The starting design is a 120-residue nanobody (VHH) modelled against a TfoX family protein from Pseudomonadota. Every structure and binding outcome here is computed rather than measured.

Target sequence: MSNPLGARHLIQHSEVLIMQNEFYQDLFASFGDIKMRKMFGVAGIYCDGLFFAIIADNELWLKVDTETRAAFEAIGAEQFIFEMKKKSSSTPYYKAPEDIFDDEDNLHYWTQLALGAALRNKTSPKSKKRAR

Starting design: QVQLVESGGGLVQPGGSLRLSCAASGFTFSGSTMTWVRQAPGKGPEWIAVITRRGSIDRTDSTKGRFTISRDNAKNTLYLQMTSLKPEDTALYYCAKNIDDYSYGLFEYRGPGTQVTVSS

A model of the two together, with the target as the first chain:
Amino acid sequence: MSNPLGARHLIQHSEVLIMQNEFYQDLFASFGDIKMRKMFGVAGIYCDGLFFAIIADNELWLKVDTETRAAFEAIGAEQFIFEMKKKSSSTPYYKAPEDIFDDEDNLHYWTQLALGAALRNKTSPKSKKRAR
Amino acid sequence: QVQLVESGGGLVQPGGSLRLSCAASGFTFSGSTMTWVRQAPGKGPEWIAVITRRGSIDRTDSTKGRFTISRDNAKNTLYLQMTSLKPEDTALYYCAKNIDDYSYGLFEYRGPGTQVTVSS
């Protein structure tokens, strides 16, 4: 699904977002009903209503929780840091491993970790943690 | 369809107070984490305060405790009580629905905003 005219000739902000949306919808389609939404400085990805990933800085970041964090840290995955007016806040999102795009087994493994984290976050009875 | 509509802005003198309201519809307000954000002319958006669905709050240090977020789930309304207003508080103020309780800057929906102008 390459851009037939080259990215630079077709790139207006809205057109880049449309092509980016189609790419990620196709990538994750086998997991369920994929929806994407614009947000403050990022885009979000939902699967069957579960928010499990963001697109920031043209990179994919997957939702992580206390049960899955060790897997991401074991491969040295970068944590997404949200910057606010001379203040940074760590987030529960880690950079997706690059092989997710080339290997269906890795796509399945890492995506299921993110969906699990999203489900546990949605069903948590008390939520006192803050991303700092 | 989701709607967030802010009100209560206006022109106020330094030292004054305002209470902003955000009327929410199209989603389960009581199950949602909500945030106030402001944007001054020519500047990027600034996170102000968040209130979780369970009532826990966090606030930016930049307002030094002068602004208090609250919610009334029976009226599907989010509030921002602003006191000791200063000219640097002049901005368009938006309410936003967060994705979850943990992500301060990740907003699923936001409103068009209400203007607050603090001037002598």
């Amino acid at each position: 699904m390459s851009n037939p005219l080259g990215a630079r000739h077709l790139i207006q902000h809205s057109e880049v977002l449309i092509m980016q949306n189609e790419f990620y919808q196709d990538l994750f389609a086998s997991f369920g009903d994929i929806k994407m939404r614009k947000m403050f400085g990022v885009a979000g990805i939902y699967c069957d209503g579960l928010f499990f990933a963001i697109i920031a800085d043209n990179e994919l970041w997957l939702k992580v929780d206390t049960e899955t964090r060790a897997a991401f840290e074991a491969i040295g995955a970068e944590q997404f840091i949200f910057e606010m007016k001379k203040k940074s806040s760590s987030t529960p999102y880690y950079k997706a491993p690059e092989d997710i795009f080339d290997d269906e087994d890795n796509l399945h493994y890492w995506t299921q970790l993110a969906l699990g984290a999203a489900l546990r976050n949605k069903t948590s009875p008390k939520s006192k943690k803050r991303a700092r | 369809q989701v709607q967030l509509v802010e009100s209560g802005g206006g022109l106020v003198q330094p030292g004054g107070s305002l209470r902003l309201s955000c009327a929410a519809s199209g989603f389960t307000f009581s199950g949602s984490t909500m945030t106030w954000v402001r944007q001054a002319p020519g500047k990027g958006p600034e996170w102000i305060a968040v209130i979780t669905r369970r009532g826990s709050i966090d606030r930016t240090d930049s307002t030094k405790g002068r602004f208090t977020i609250s919610r009334d789930n029976a009226k599907n309304t989010l509030y921002l009580q602003m006191t000791s207003l200063k000219p640097e508080d002049t901005a368009l103020y938006y309410c936003a629905k967060n994705i979850d309780d943990y992500s301060y800057g990740l907003f699923e929906y936001r409103g068009p905003g209400t203007q607050v102008t603090v001037s002598s």

Numbering is sequential along each chain. The binder sits on the target mainly through CDR3. Its Ile99 rests against target Met39 and Phe51, Leu106 against target Val42 and Tyr93, and Phe107 against target Phe40. Binder Asp100 forms a salt bridge with target Lys63, while Glu108 and Tyr109 hydrogen-bond to target Tyr46 and Arg37, respectively. In the framework, Glu46, Trp47 and Arg110 meet target Lys85, Met84 and Phe40, and CDR2's Arg54 reaches target Lys126.

## Step 1: Ile99Val

The predicted effect of Ile99Val on binding is positive, and the mutation is carried forward. Valine, one carbon smaller, keeps target Phe51 but gives up target Met39, which binder Phe107 and Arg110 now contact. Binder Val37 also gains target Met84. The smaller side chain may let its neighbours settle closer.

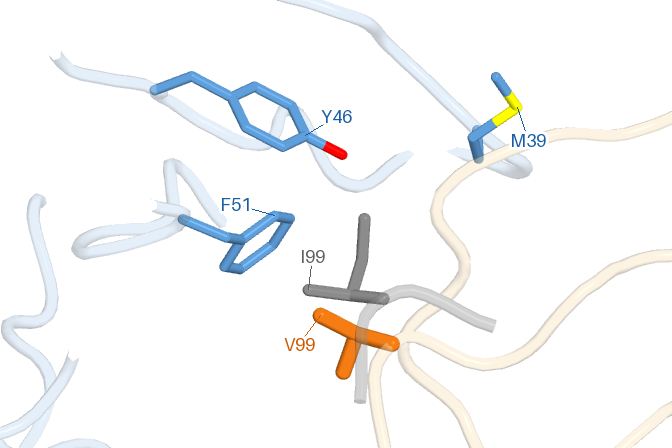
Ile99Val beside target Met39, Tyr46 and Phe51, with the old side chain gray, the new one orange and target residues blue. The close-ups each come from a single predicted structure, whose polar contacts are dashed; some don't hold up in repeat predictions, and the text doesn't count them.

## Step 2: Arg53Ser + Ser103Lys

The computed outcome for Arg53Ser + Ser103Lys, against the best design so far, is a gain, and both are kept. CDR2 position 53 has no lasting target contact either way. In CDR3, Ser103 grazes target Pro92 and Tyr93, whereas lysine grazes target Lys87. The benefit may be indirect: binder Trp47 gains a backbone-to-backbone hydrogen bond with target Lys85, and Asp100 a hydrogen bond to target Asn121.

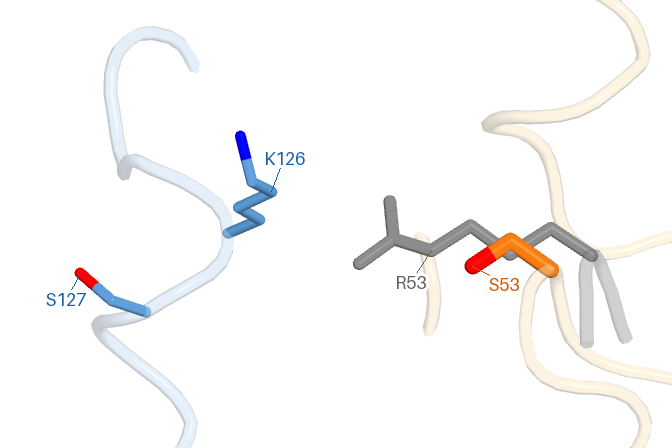
Arg53Ser with target Lys126 and Ser127.

## Step 3: Val99Ile + Tyr102His

Here's what Val99Ile + Tyr102His does to this binder: it lowers predicted affinity, so neither is kept. Isoleucine still meets target Phe51. Histidine lies against target Lys129, giving up tyrosine's contact with target Pro92 and hydrogen bond to target Asn121. Step 1 suggests that isoleucine contributes to the loss, but histidine's share is unknown.

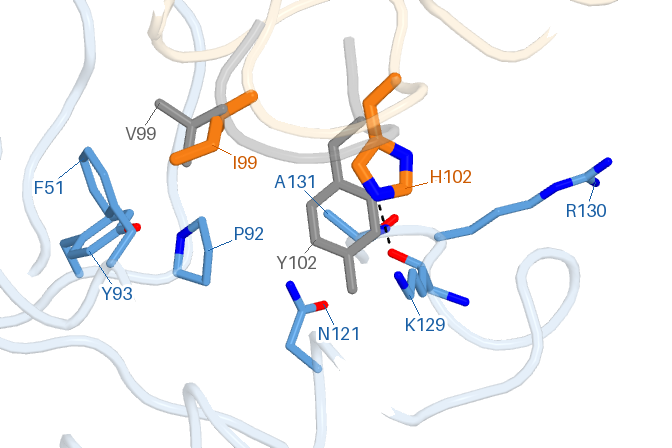
Val99Ile + Tyr102His among target Phe51, Pro92, Asn121 and Lys129.

## Step 4: Asp58Gly + Val99Thr

The Asp58Gly + Val99Thr change badly hurts modelled binding and is dropped. Glycine removes the salt bridge from CDR2 to target Lys87, while threonine stays against target Phe51 but brings a hydroxyl to a nonpolar contact. Either could be costly. The binder shifts, losing the Glu46 and Ser62 contacts with target Lys86 and Trp47's backbone bond to target Lys85.

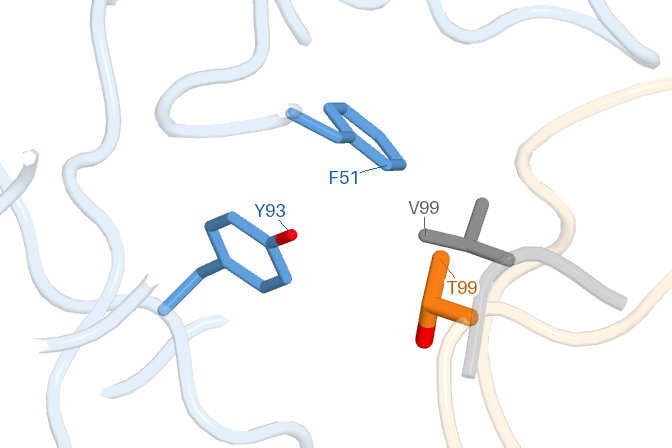
Val99Thr beside target Phe51 and Tyr93.

## Step 5: Ile57Val + Val99Pro

In terms of predicted binding, Ile57Val + Val99Pro is a large setback from the best design so far. CDR2 position 57 has no stable target partner before or after, and proline retains target Phe51. However, binder Glu46 loses target Lys86, and Trp47 its backbone bond to target Lys85. Proline's constrained backbone may distort CDR3. Neither mutation is kept.

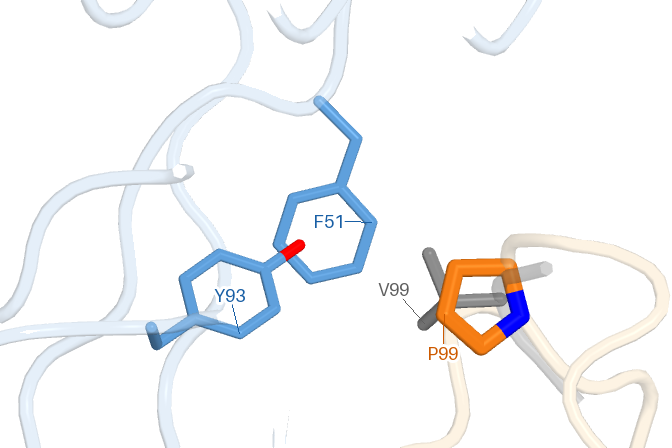
Val99Pro beside target Phe51 and Tyr93.

## Step 6: Asp100Glu + Glu108Trp

The computed effect of Asp100Glu + Glu108Trp on binding is strongly negative, and both are discarded. Beforehand, Asp100 bonds with target Lys63 and Asn121, and Glu108 with target Tyr46 and, through a backbone hydrogen bond, target Arg37. The variant cannot be placed reliably, so its contacts are unknown. Lengthening one acid and replacing the other with a bulky ring plausibly disturbs both polar anchors.

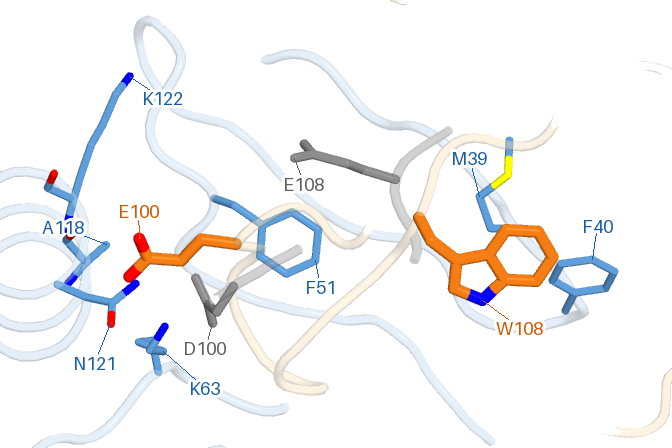
Asp100Glu + Glu108Trp laid onto the earlier design's pose, near target Met39, Phe51, Lys63 and Asn121.

## Step 7: Thr33Ala + Tyr102Glu

Against the best design so far, the predicted outcome for Thr33Ala + Tyr102Glu is a gain, and both are carried forward. Neither residue at CDR1 position 33 engages the target consistently. Glu102 gives up tyrosine's contacts with target Pro92 and Asn121 and finds no regular partner, while binder Lys103 gains a backbone hydrogen bond to target Lys87. A negative charge may suit the target's basic C-terminal stretch, but direct contacts do not explain the gain.

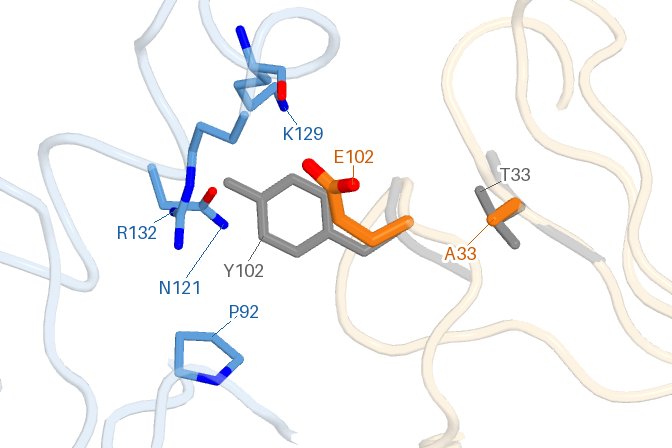
Thr33Ala + Tyr102Glu with target Pro92, Asn121, Lys129 and Arg132.

## Step 8: Gly105Met + Phe107Ile

Gly105Met + Phe107Ile sharply lowers this binder's predicted affinity and is dropped. Gly105 only skims target Phe82 and Ser89; methionine presses against target Phe82, Met84 and Lys87 and makes a backbone hydrogen bond to target Ser89. Ile107 keeps target Phe40 but loses target Phe82. Binder Pro45 gains a backbone bond with target Lys85, yet binder Trp47, Tyr94 and Lys103 lose contacts. The added bulk may displace existing interactions.

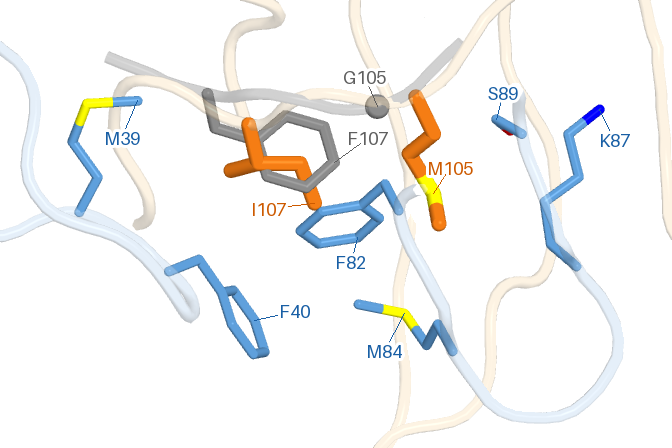
Gly105Met + Phe107Ile among target Phe40, Phe82, Met84, Lys87 and Ser89.

## Step 9: Ala96Asn

The Ala96Asn change greatly hurts computed binding and is not kept. At the base of CDR3, both residues only brush target Phe40. Further along, Lys103 loses its bond to target Lys87, and Tyr104 parts from target Thr91 and Pro92. This suggests that a larger, polar residue at the base reshapes the loop.

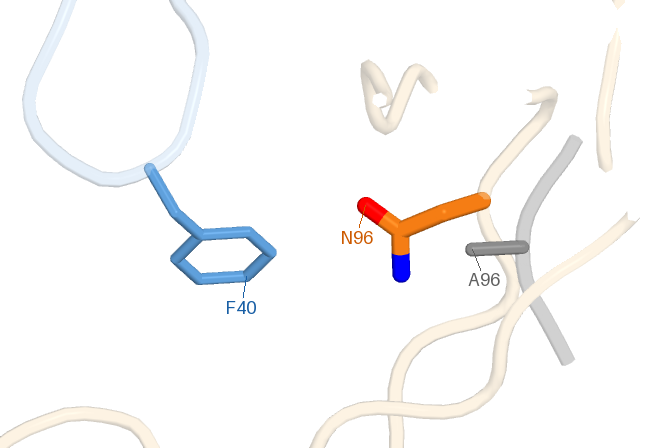
Ala96Asn beside target Phe40.

## Step 10: Glu108Tyr

In terms of modelled binding, Glu108Tyr falls far behind the best design so far, and glutamate stays. Glu108 hydrogen-bonds to target Tyr46 and Arg37, whereas the tyrosine variant has no dependable placement. This lone mutation shows that the position matters, probably because a large neutral ring cannot stand in for the carboxylate.

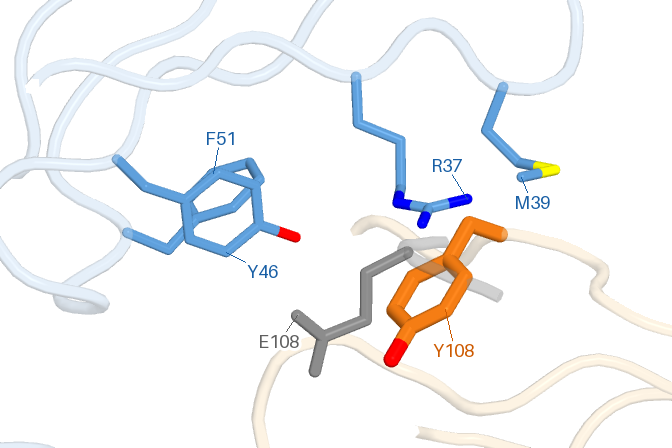
Glu108Tyr laid onto the earlier design's pose, near target Arg37, Met39, Tyr46 and Phe51.

## Step 11: Asp100Leu + Tyr109Phe

The expected effect of Asp100Leu + Tyr109Phe on binding is strongly negative, so both are dropped. Uncharged leucine loses the salt bridge to target Lys63 and merely grazes target Asn121. Phe109, lacking tyrosine's hydroxyl, leaves target Arg37 for target Met39 and Phe40. The binder moves, and its Tyr104, Glu108 and Arg110 lose contacts too. Either lost polar group could be responsible.

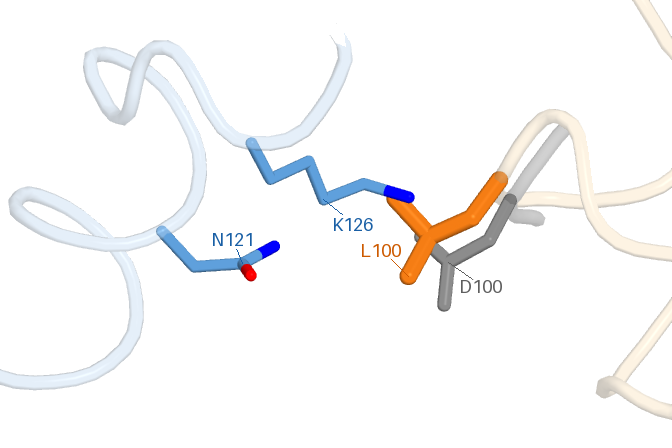
Asp100Leu near target Asn121 and Lys126, with the old binder laid onto the new pose.

## Step 12: Val99Ile + Leu106Gly

The predicted outcome for Val99Ile + Leu106Gly, compared with the best design so far, is a heavy loss, and neither is kept. Val99 lies against target Phe51, and Leu106 nestles among target Ile54, Phe82 and Tyr93; the variant yields no trustworthy arrangement. Glycine would leave that hydrophobic patch unfilled, probably compounding isoleucine's disadvantage from step 1.

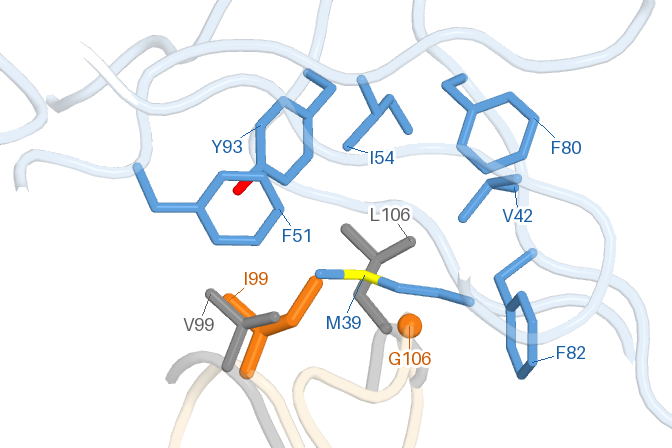
Val99Ile + Leu106Gly among target Phe51, Ile54, Phe82 and Tyr93.

## Step 13: Arg54Lys + Gly105His

Here's what Arg54Lys + Gly105His does: it lowers computed affinity, and the pair is set aside. Arg54 has no persistent contact in the best design so far, and lysine only brushes target Lys126. Histidine leans on target Phe82, and binder Asp101 gains a salt bridge with target Lys126. However, binder Glu46, Trp47 and Lys103 lose interactions along target Lys85 to Lys87, perhaps because histidine crowds that segment.

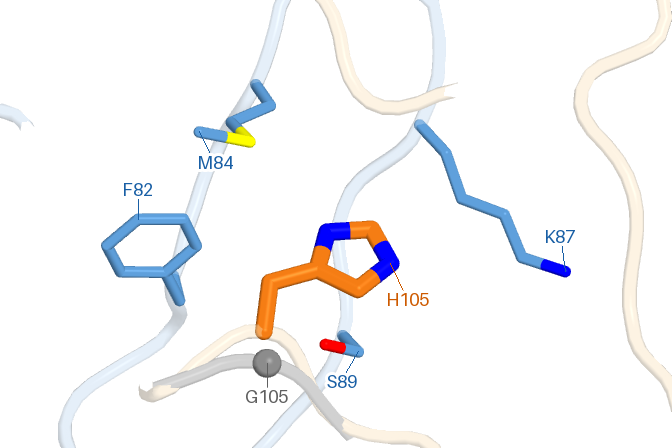
Gly105His beside target Phe82, Met84, Lys87 and Ser89.

## Step 14: Asp100Glu + Tyr109Trp

The Asp100Glu + Tyr109Trp change severely hurts predicted binding and is discarded. Glu100 preserves the salt bridge with target Lys63 but loses target Asn121, while Trp109 trades target Arg37 for target Met39 and Phe40. The binder repositions: its Val99, Tyr104 and Phe107 gain contacts, but Val37 and Pro45 lose target Met84, and Glu46 loses target Lys86. Keeping the charge is apparently not enough here.

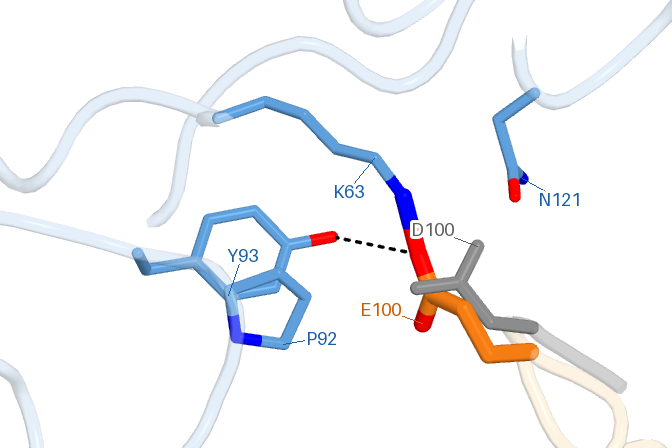
Asp100Glu with target Lys63, Pro92, Tyr93 and Asn121.

## Step 15: Phe107Asn

In terms of computed binding, Phe107Asn is a major setback from the best design so far and is not kept. Phenylalanine contacts target Phe40 and Phe82, whereas asparagine only skims target Met39, Phe40 and Met84. Binder Asp100 gains a hydrogen bond to target Tyr93, but binder Val37, Pro45 and Tyr94 all lose target Phe40. The ring seems to hold together a hydrophobic cluster spanning both proteins.

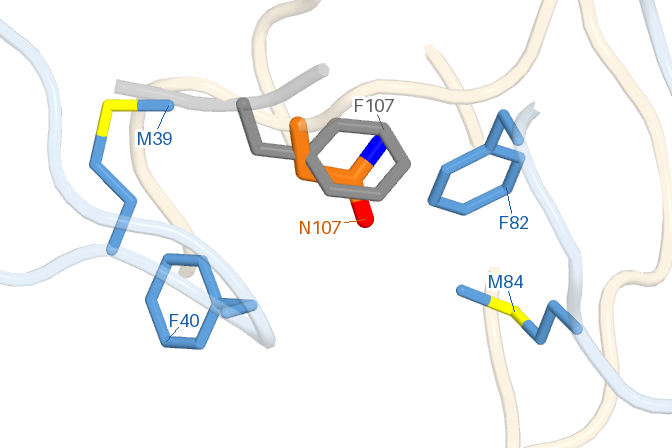
Phe107Asn among target Met39, Phe40, Phe82 and Met84.

## Step 16: Glu102Gln + Gly105Glu

The predicted effect of Glu102Gln + Gly105Glu on binding is negative, and both are dropped. Gln102 lightly touches target Asn121, where glutamate has no regular partner. Glu105 forms a salt bridge with target Lys63, contacts target Pro92 and Tyr93, and hydrogen-bonds to the latter. Binder Lys103 loses its bond to target Lys87. The new contacts may not repay a changed loop shape or the charge removed at 102.

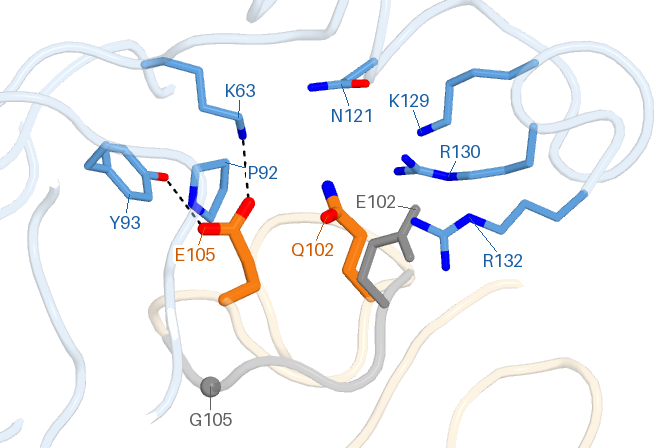
Glu102Gln + Gly105Glu with target Lys63, Pro92, Tyr93 and Asn121.

## The best design and what the target wants

The best design overall comes from step 7. It carries Thr33Ala + Arg53Ser + Ile99Val + Tyr102Glu + Ser103Lys, has a confidently modelled interface, and is predicted to bind far better than the start.

Final design: QVQLVESGGGLVQPGGSLRLSCAASGFTFSGSAMTWVRQAPGKGPEWIAVITSRGSIDRTDSTKGRFTISRDNAKNTLYLQMTSLKPEDTALYYCAKNVDDEKYGLFEYRGPGTQVTVSS

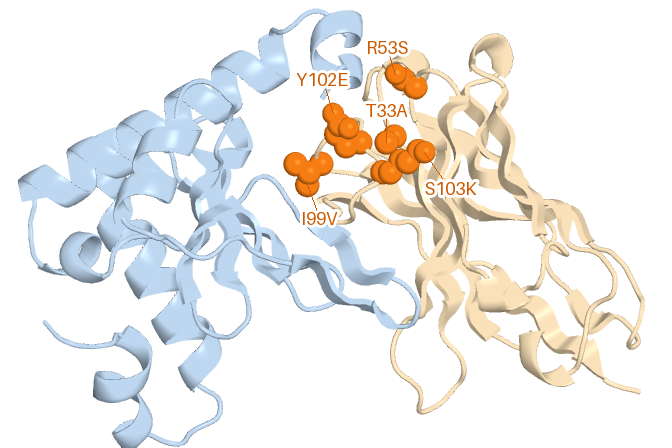
The whole final complex, with the target pale blue, the binder pale orange and side chains that differ from the start as orange spheres.

The predictions favor a hydrophobic centre in CDR3: compact valine at 99 against target Phe51, leucine at 106 among target Ile54, Phe82 and Tyr93, and phenylalanine at 107 against target Phe40 and Phe82. Around it they favor polar anchors, with Asp100 facing target Lys63 and Asn121, Glu108 facing target Tyr46, and Tyr109 beside target Arg37. Single mutations support the preferences at binder positions 99, 107 and 108, while the others rest on pairs.

The favored designs also keep the binder's Val37, Pro45 and Tyr94 around target Phe40, and its Glu46, Trp47, Asp58 and Ser62 along target Met84 to Lys87. Contacts with that segment are repeatedly lost in poorer variants. Binder positions 33, 53, 102 and 103 have room for change.

The predictions favor keeping binder Ala96 and Gly105 small, although glycine is only ever replaced alongside another mutation. They argue against aromatic bulk at 108, against stripping the hydrophobic side chains at 106 or 107, and against adding local contacts at the expense of the wider interface.